# Reading a nanobody interface with a ribonuclease P protein

The starting design is a 112-residue nanobody modelled against the protein component of ribonuclease P from Clostridia, with all three CDR loops and some framework in contact. Every structure and binding effect here comes from computer prediction rather than measurement.

Target sequence: MKRCYSLKRNKEFRRVYRNGKTVGSHTLVLIYLSGRQPEKRIGFAVGKKIGSAVVRNRVKRRLREAVTPLLPEIAPGCRLIFIARLPILDASFQEIESTVRRLVQKAGLLG

Starting nanobody: EVQLVESGGGLVQAGGSLRLSCVASGIIDDSFFQAWYRQPPGNERDWVATIEDDDTFYADSVKGRFTVSRDNAKNTLYLQMNSLEPEDTATYYCWDIGNMIWGQGTLVTVSS

Structure prediction before any mutation:
Amino acid sequence: MKRCYSLKRNKEFRRVYRNGKTVGSHTLVLIYLSGRQPEKRIGFAVGKKIGSAVVRNRVKRRLREAVTPLLPEIAPGCRLIFIARLPILDASFQEIESTVRRLVQKAGLLG
Amino acid sequence: EVQLVESGGGLVQAGGSLRLSCVASGIIDDSFFQAWYRQPPGNERDWVATIEDDDTFYADSVKGRFTVSRDNAKNTLYLQMNSLEPEDTATYYCWDIGNMIWGQGTLVTVSS
Repeated sequence: MKRCYSLKRNKEFRRVYRNGKTVGSHTLVLIYLSGRQPEKRIGFAVGKKIGSAVVRNRVKRRLREAVTPLLPEIAPGCRLIFIARLPILDASFQEIESTVRRLVQKAGLLG
Repeated sequence: EVQLVESGGGLVQAGGSLRLSCVASGIIDDSFFQAWYRQPPGNERDWVATIEDDDTFYADSVKGRFTVSRDNAKNTLYLQMNSLEPEDTATYYCWDIGNMIWGQGTLVTVSS
């Protein structure tokens, strides 16, 4: 995923936490916020309860890989934060990929 | 089946302090992402503070006066509220972002 699509941690995370809407699943929660700017920004939150730094970085990498093919289909101007839940550790990549698509679809942000 | 229960609300005079607690009534292992919201009488629910692991975030209206924290051993979220003002009067709700669970609220009334 290109860095131009990445959320900056402090400032943009706070804006999404304050104003964003939420949809959830067994492995992931998506917080999303629509905006007027053409750029879309994607962030990932993987808490310390998920595991070691190595485990958390692996989860973040799998999420980035799952989101990257969807980027052209995601509505412009949105801000997304994907929050990993503990069961993601047992999910296959295909399960993560389908969940990412389903959550973005539930948020009304595909197409 | 899991519920969040807030406590510690009450009547306090302006300038006073209260500490709110939020406790889960069941197993809630993804509790690294929690927040406080408040709903003033006749108004919409408004964001107060968020805690993500060790990182804390505050609305401008409460920064410097309120402190959010967690006791992981007790699985309890806290909101320490100092220098309370009448404008802080509201029902305060905790929210577990990761599990998408709201508490039922605790009323805080700040008299002048």

Numbering is sequential along each chain. CDR1 lies against the target's strand residues A45 and I83 and its loop residues G47 and R85. CDR2 meets target R9, K48 and helical Y17, while CDR3 reaches strand residues T22 and I31. All substitutions are in the nanobody, and each mutant is built on the incumbent, the best design so far.

## 1. E52D

Problem: E52 in CDR2 forms a salt bridge with target R9 and a hydrogen bond with Y17. What would you expect E52D to do to binding?

Solution: Probably weaken it, the prediction says, so the start stays. No reliable pose emerges. The shorter acid may reach its partners less easily in this setting.

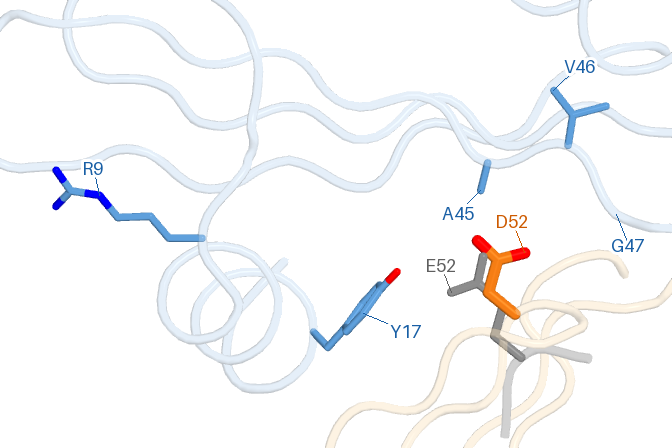
E52D near target R9 and Y17, with the old side chain gray, the new one orange and target residues blue. Each close-up shows one of several predicted models, with close polar atoms joined by dashes; the discussion ignores those that don't recur across predictions.

## 2. D30P, D53Q, N99W

Problem: D30 in CDR1 pairs with target R85 and bonds to L86's backbone, D53 in CDR2 bonds to K48's backbone, and N99 in CDR3 grazes R85. Do D30P, D53Q and N99W weaken the interaction?

Solution: Yes, greatly in the prediction, and they are dropped. The pose is uncertain. Losing two acids beside a basic surface may hurt, but no substitution is isolated.

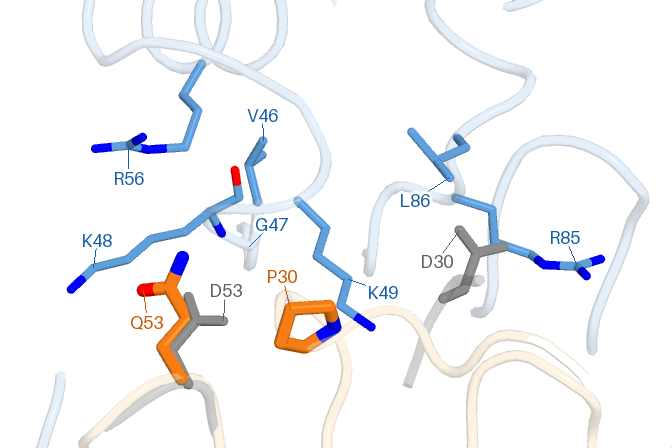
D53Q and D30P, overlaid on the earlier pose, near target K48, R85 and L86.

## 3. F32W, D53I, N99L

Problem: F32 in CDR1 rests on target G47 and I83, D53 on G47 and K48, and N99 skims R85. Is the F32W, D53I, N99L mutant a gain or a loss?

Solution: Seemingly a large loss in predicted binding, so it is discarded. Without a dependable pose, crowding near target G47 is only a guess.

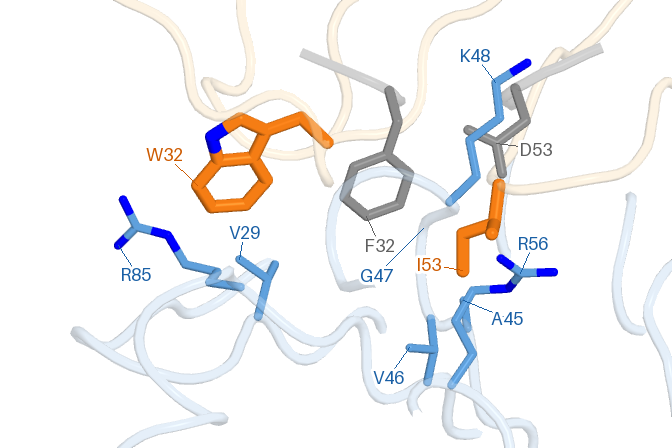
D53I and F32W near target G47 and K48.

## 4. G98L

Problem: G98 in CDR3 hydrogen-bonds to target R85 through its backbone. Is G98L favourable?

Solution: Yes, it is predicted to be, and this mutant becomes the incumbent. Leucine settles against target V29 and I83, probably covering a hydrophobic patch that glycine, lacking a side chain, leaves open.

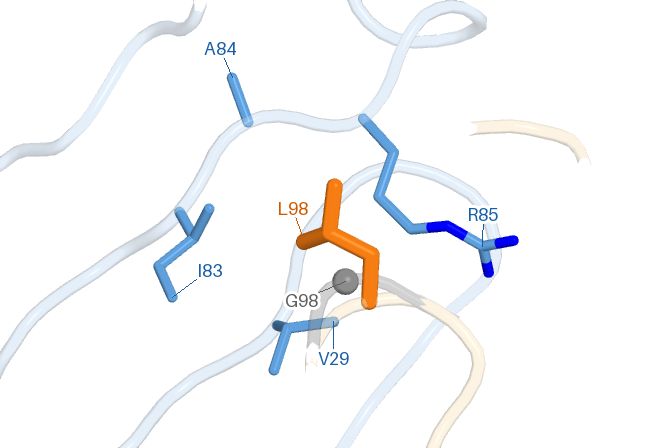
G98L beside target V29, I83 and R85.

## 5. E52L, I97P, L98T

Problem: E52 holds target R9 and Y17, I97 in CDR3 only brushes the strands, and L98 covers V29 and I83. Is the binder worse after E52L, I97P and L98T?

Solution: No, it is predicted to bind better, and all three carry forward. L52 meets target L7, P97 contacts I31 and I83, and T98 touches I83 while restoring the backbone bond to R85. Closer CDR3 packing may offset the lost salt bridge.

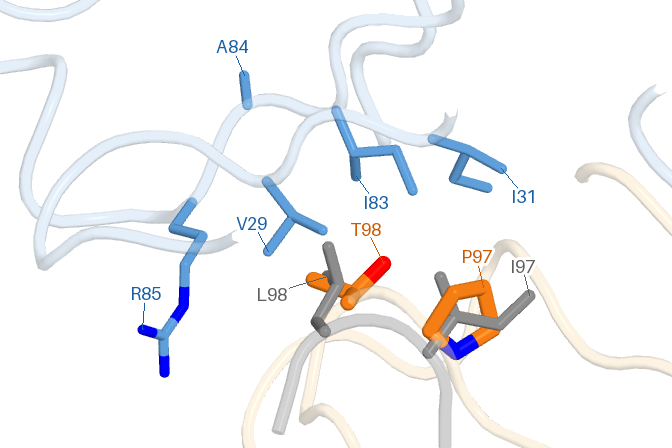
L98T and I97P near target I31, I83 and R85.

## 6. D30P, F32D, M100L

Problem: D30 now bonds to target K49's backbone, F32 spans A45 to G47 and I83, and M100 in CDR3 lies on G24 and V29. What should D30P, F32D and M100L do?

Solution: Probably weaken binding sharply, by prediction, so the incumbent stands. The model cannot place this mutant securely, leaving the cause unclear.

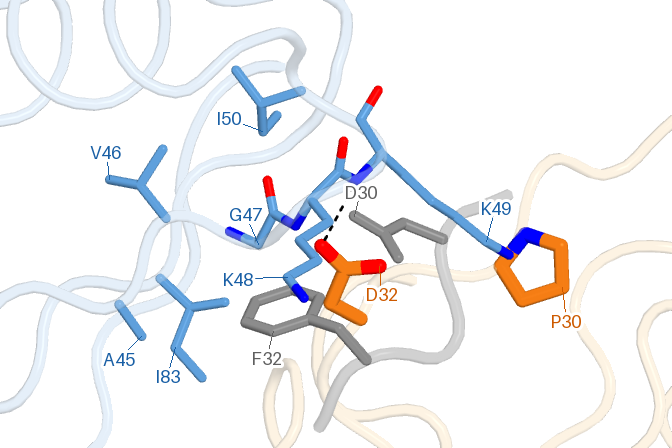
F32D and D30P near target G47, K49 and I83.

## 7. P97I, M100L

Problem: P97 touches target I31 and I83, and M100 touches G24 and V29. Do P97I and M100L weaken the interaction?

Solution: No, the modelled interaction tightens, and both are kept. I97 makes little contact, while L100 sits on target T22 and V29. CDR1 also adjusts, with D30 bonding to target L86 and S31 to K49, so the benefit may be partly indirect.

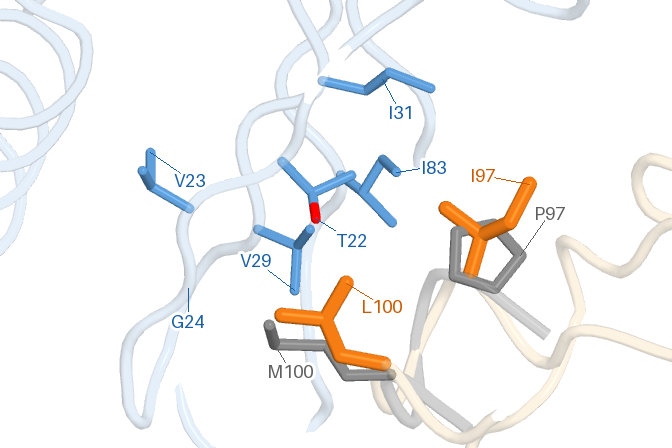
M100L and P97I near target T22, V29 and I83.

## 8. F32D, L52D, T98L

Problem: F32 covers target A45 to G47 and I83, L52 grazes L7, Y17 and A45, and T98's backbone bonds to R85. Are F32D, L52D and T98L a gain or a loss?

Solution: Seemingly a gain in computed binding, giving a new incumbent. D32 lies against target K49, D52 engages R9 and Y17, and L98 covers V29 and I83 while keeping the R85 bond. Acids plausibly suit these basic neighbours. Since D52 loses in mutant 1, its value apparently depends on context.

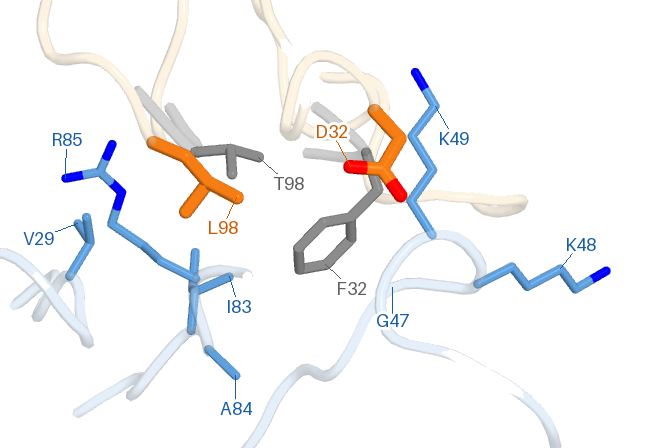
F32D and T98L near target K49, V29 and I83.

## 9. D30R, S31Y, T50H

Problem: D30 pairs with target R85, its neighbour S31 bonds to K49, and T50 in CDR2 rests on Y17. Could you say whether D30R, S31Y and T50H are favourable?

Solution: No, they are predicted to be very unfavourable and are set aside. No trustworthy pose results, though arginine facing target R85 could bring repulsion.

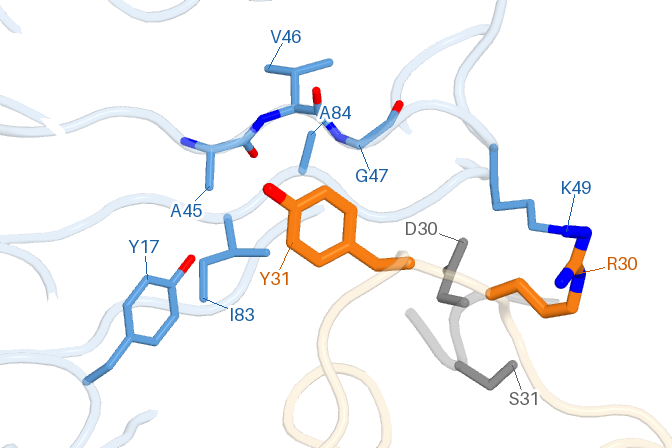
D30R and S31Y with target G47, K49 and I83.

## 10. D29Y, D30P

Problem: D29 in CDR1 hardly reaches target K49 and L86, while D30 holds R85 and L86's backbone. Is the binder worse after D29Y and D30P?

Solution: No, it is expected to bind better, and the pair carries forward. Y29 lies on target R85 and P87, P30 on K49 and L86, and D32 gains a bond to K48's backbone. The rings may replace the salt bridge with packing. Proline appears in losing mutants 2 and 6, so its surroundings probably matter.

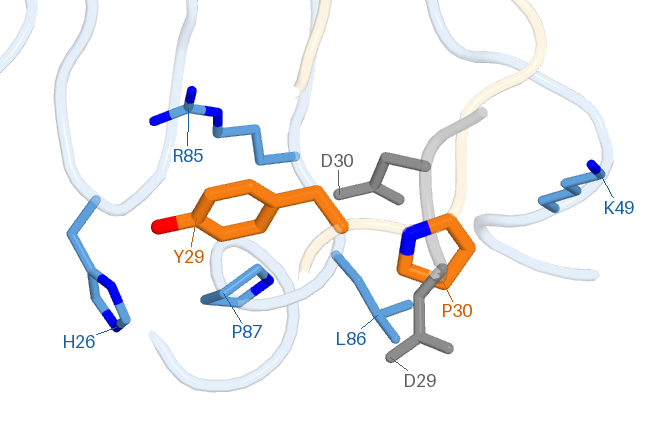
D30P and D29Y near target K49, R85, L86 and P87.

## 11. S31G, Y58F, L100Y

Problem: S31's backbone bonds to target K49, that of Y58 in CDR2 bonds to R14, and L100 touches T22. What do you expect from S31G, Y58F and L100Y?

Solution: Probably much weaker binding, as modelled, so none is kept. F58 retains its bond and Y100 spreads over target T22 to G24 and V29, but G31 disengages and D32 loses contacts with G47 to K49. Flexible glycine may loosen CDR1.

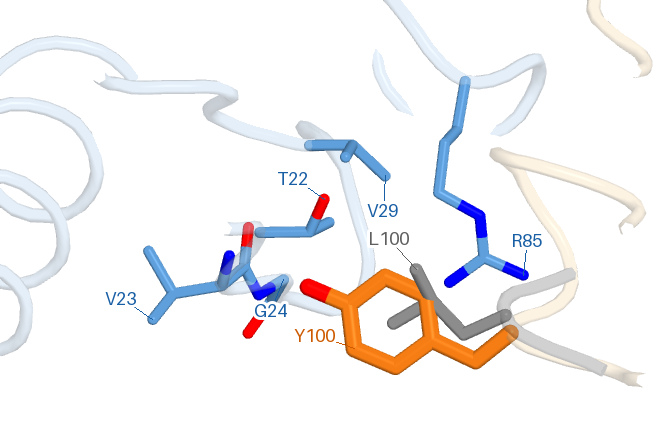
L100Y beside target T22, G24 and V29.

## 12. F33G, Y58F, L98F

Problem: F33 in CDR1 covers target A45, G47 and I83, Y58 bonds to R14, and L98 contacts V29, I83 and R85. Do F33G, Y58F and L98F weaken the interaction?

Solution: Yes, severely in the model, and the incumbent remains. The pose is unresolved. Removing F33's ring could leave a cavity, although the other substitutions may contribute.

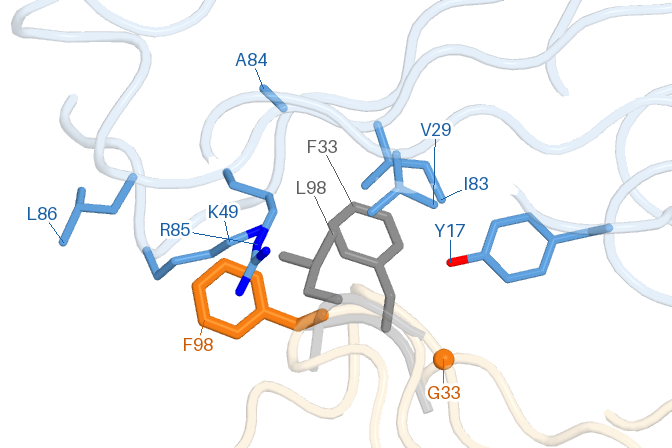
L98F and F33G near target V29, I83 and R85.

## 13. S31R, A59G, I97L

Problem: S31 bonds to target K49, A59 in CDR2 skims R14, and I97 now leans on Y17. Are S31R, A59G and I97L a gain or a loss?

Solution: Seemingly a heavy predicted loss, so they go no further. No firm placement emerges, but arginine beside target K49 is a plausible liability.

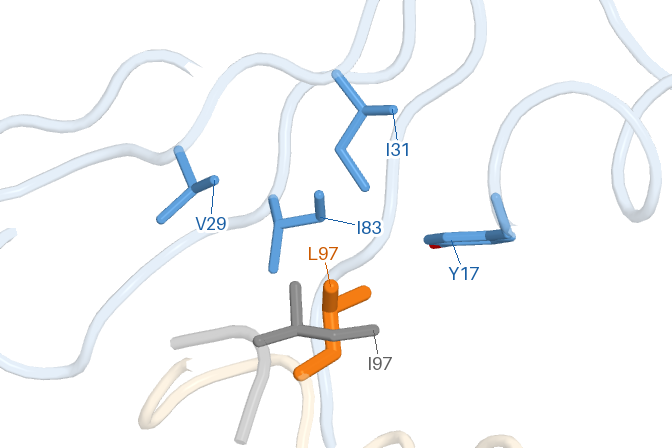
I97L near target Y17, I31 and I83.

## 14. T50R

Problem: T50 sits against target Y17. Is T50R favourable?

Solution: No, it is strongly unfavourable in the prediction and is rejected. R50 still touches target Y17, but D52 loses its R9 salt bridge and Y17 hydrogen bond. The long, positive side chain probably disturbs that neighbouring network.

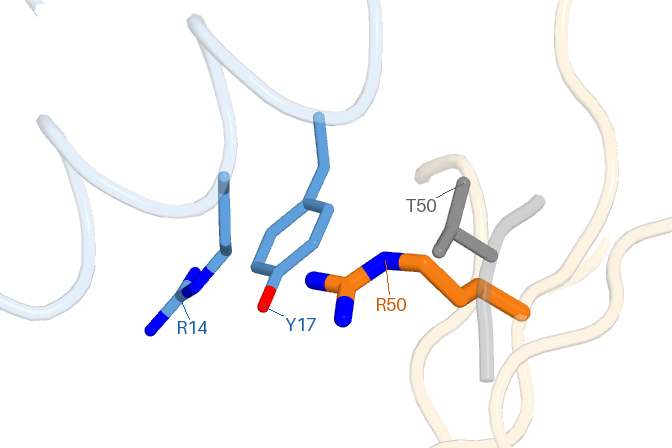
T50R beside target R14 and Y17.

## 15. F33W, D52I

Problem: F33 covers target A45, G47 and I83, and D52 engages R9 and Y17. Is the binder worse after F33W and D52I?

Solution: Yes, it is computed to bind far worse, so the incumbent holds. W33 adds contact with target Y17, I52 keeps only packing there, and D32 loses its bonds to the K48 and K49 backbone. Since leucine is tolerated at 52 in mutant 5, the disturbance of CDR1 may matter alongside the lost charge.

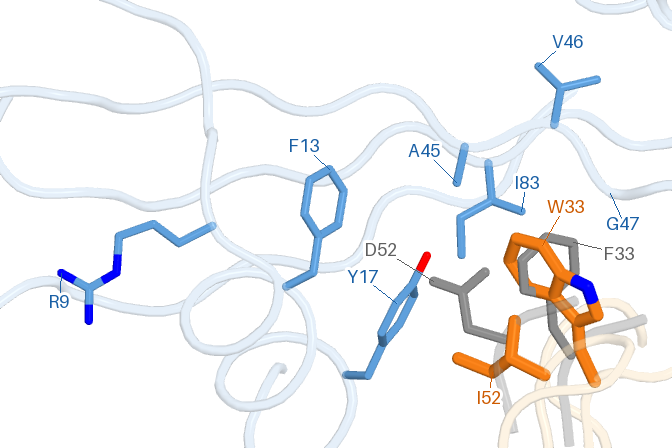
F33W and D52I near target R9, Y17 and I83.

## 16. D53A, D55T

Problem: In CDR2, D53 touches target G47 and bonds to K48's backbone, and D55 pairs with R9. What would D53A and D55T do to binding?

Solution: Probably nothing, according to the prediction, and the incumbent is retained. A53 just brushes target G47, and T55 brushes N10. The two acids may be dispensable because D52 and D54 can serve R9 and K48.

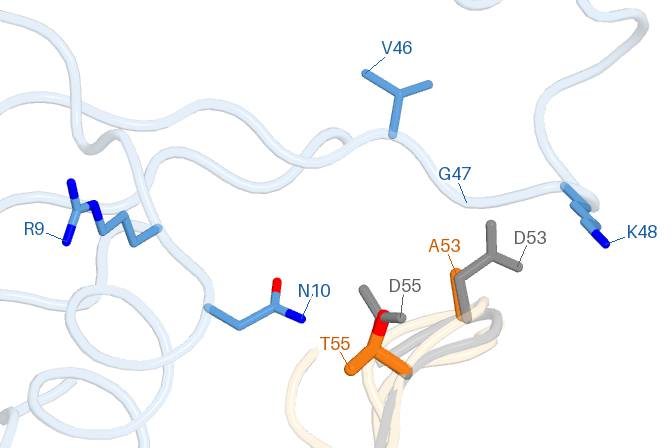
D53A and D55T near target R9, N10, G47 and K48.

## What the target wants

The best design is mutant 10, carrying D29Y, D30P, F32D, E52D, G98L and M100L. It has a confidently modelled interface and is predicted to bind far better than the start.

Final nanobody: EVQLVESGGGLVQAGGSLRLSCVASGIIYPSDFQAWYRQPPGNERDWVATIDDDDTFYADSVKGRFTVSRDNAKNTLYLQMNSLEPEDTATYYCWDILNLIWGQGTLVTVSS

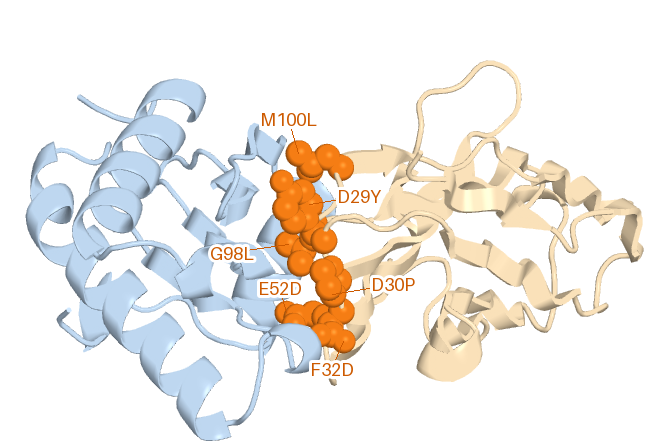
The final complex, with the target pale blue, the binder pale orange and side chains that differ from the start as orange spheres.

The predictions favor hydrophobic cover for the target's strands. Leucine at binder 98, over target V29 and I83, is the only gain isolated to one substitution. F33 covers target A45 and I83, and L100 rests on T22. In CDR1, the favored combination is Y29 and P30 against target R85 to P87, with S31 and D32 holding the K48 and K49 region.

Around target Y17, the predictions favor a small T50 and an aromatic F57, with acids at binder 52, 54 and 60 facing target R9, K48 and R14. Those at 53 and 55 seem optional.

They disfavor arginine at binder 50 and, on less direct evidence, arginine at 30 or 31, glycine at 31, and glycine or tryptophan at 33. Context matters throughout: all three substitutions of the losing mutant 6 end up in the best design.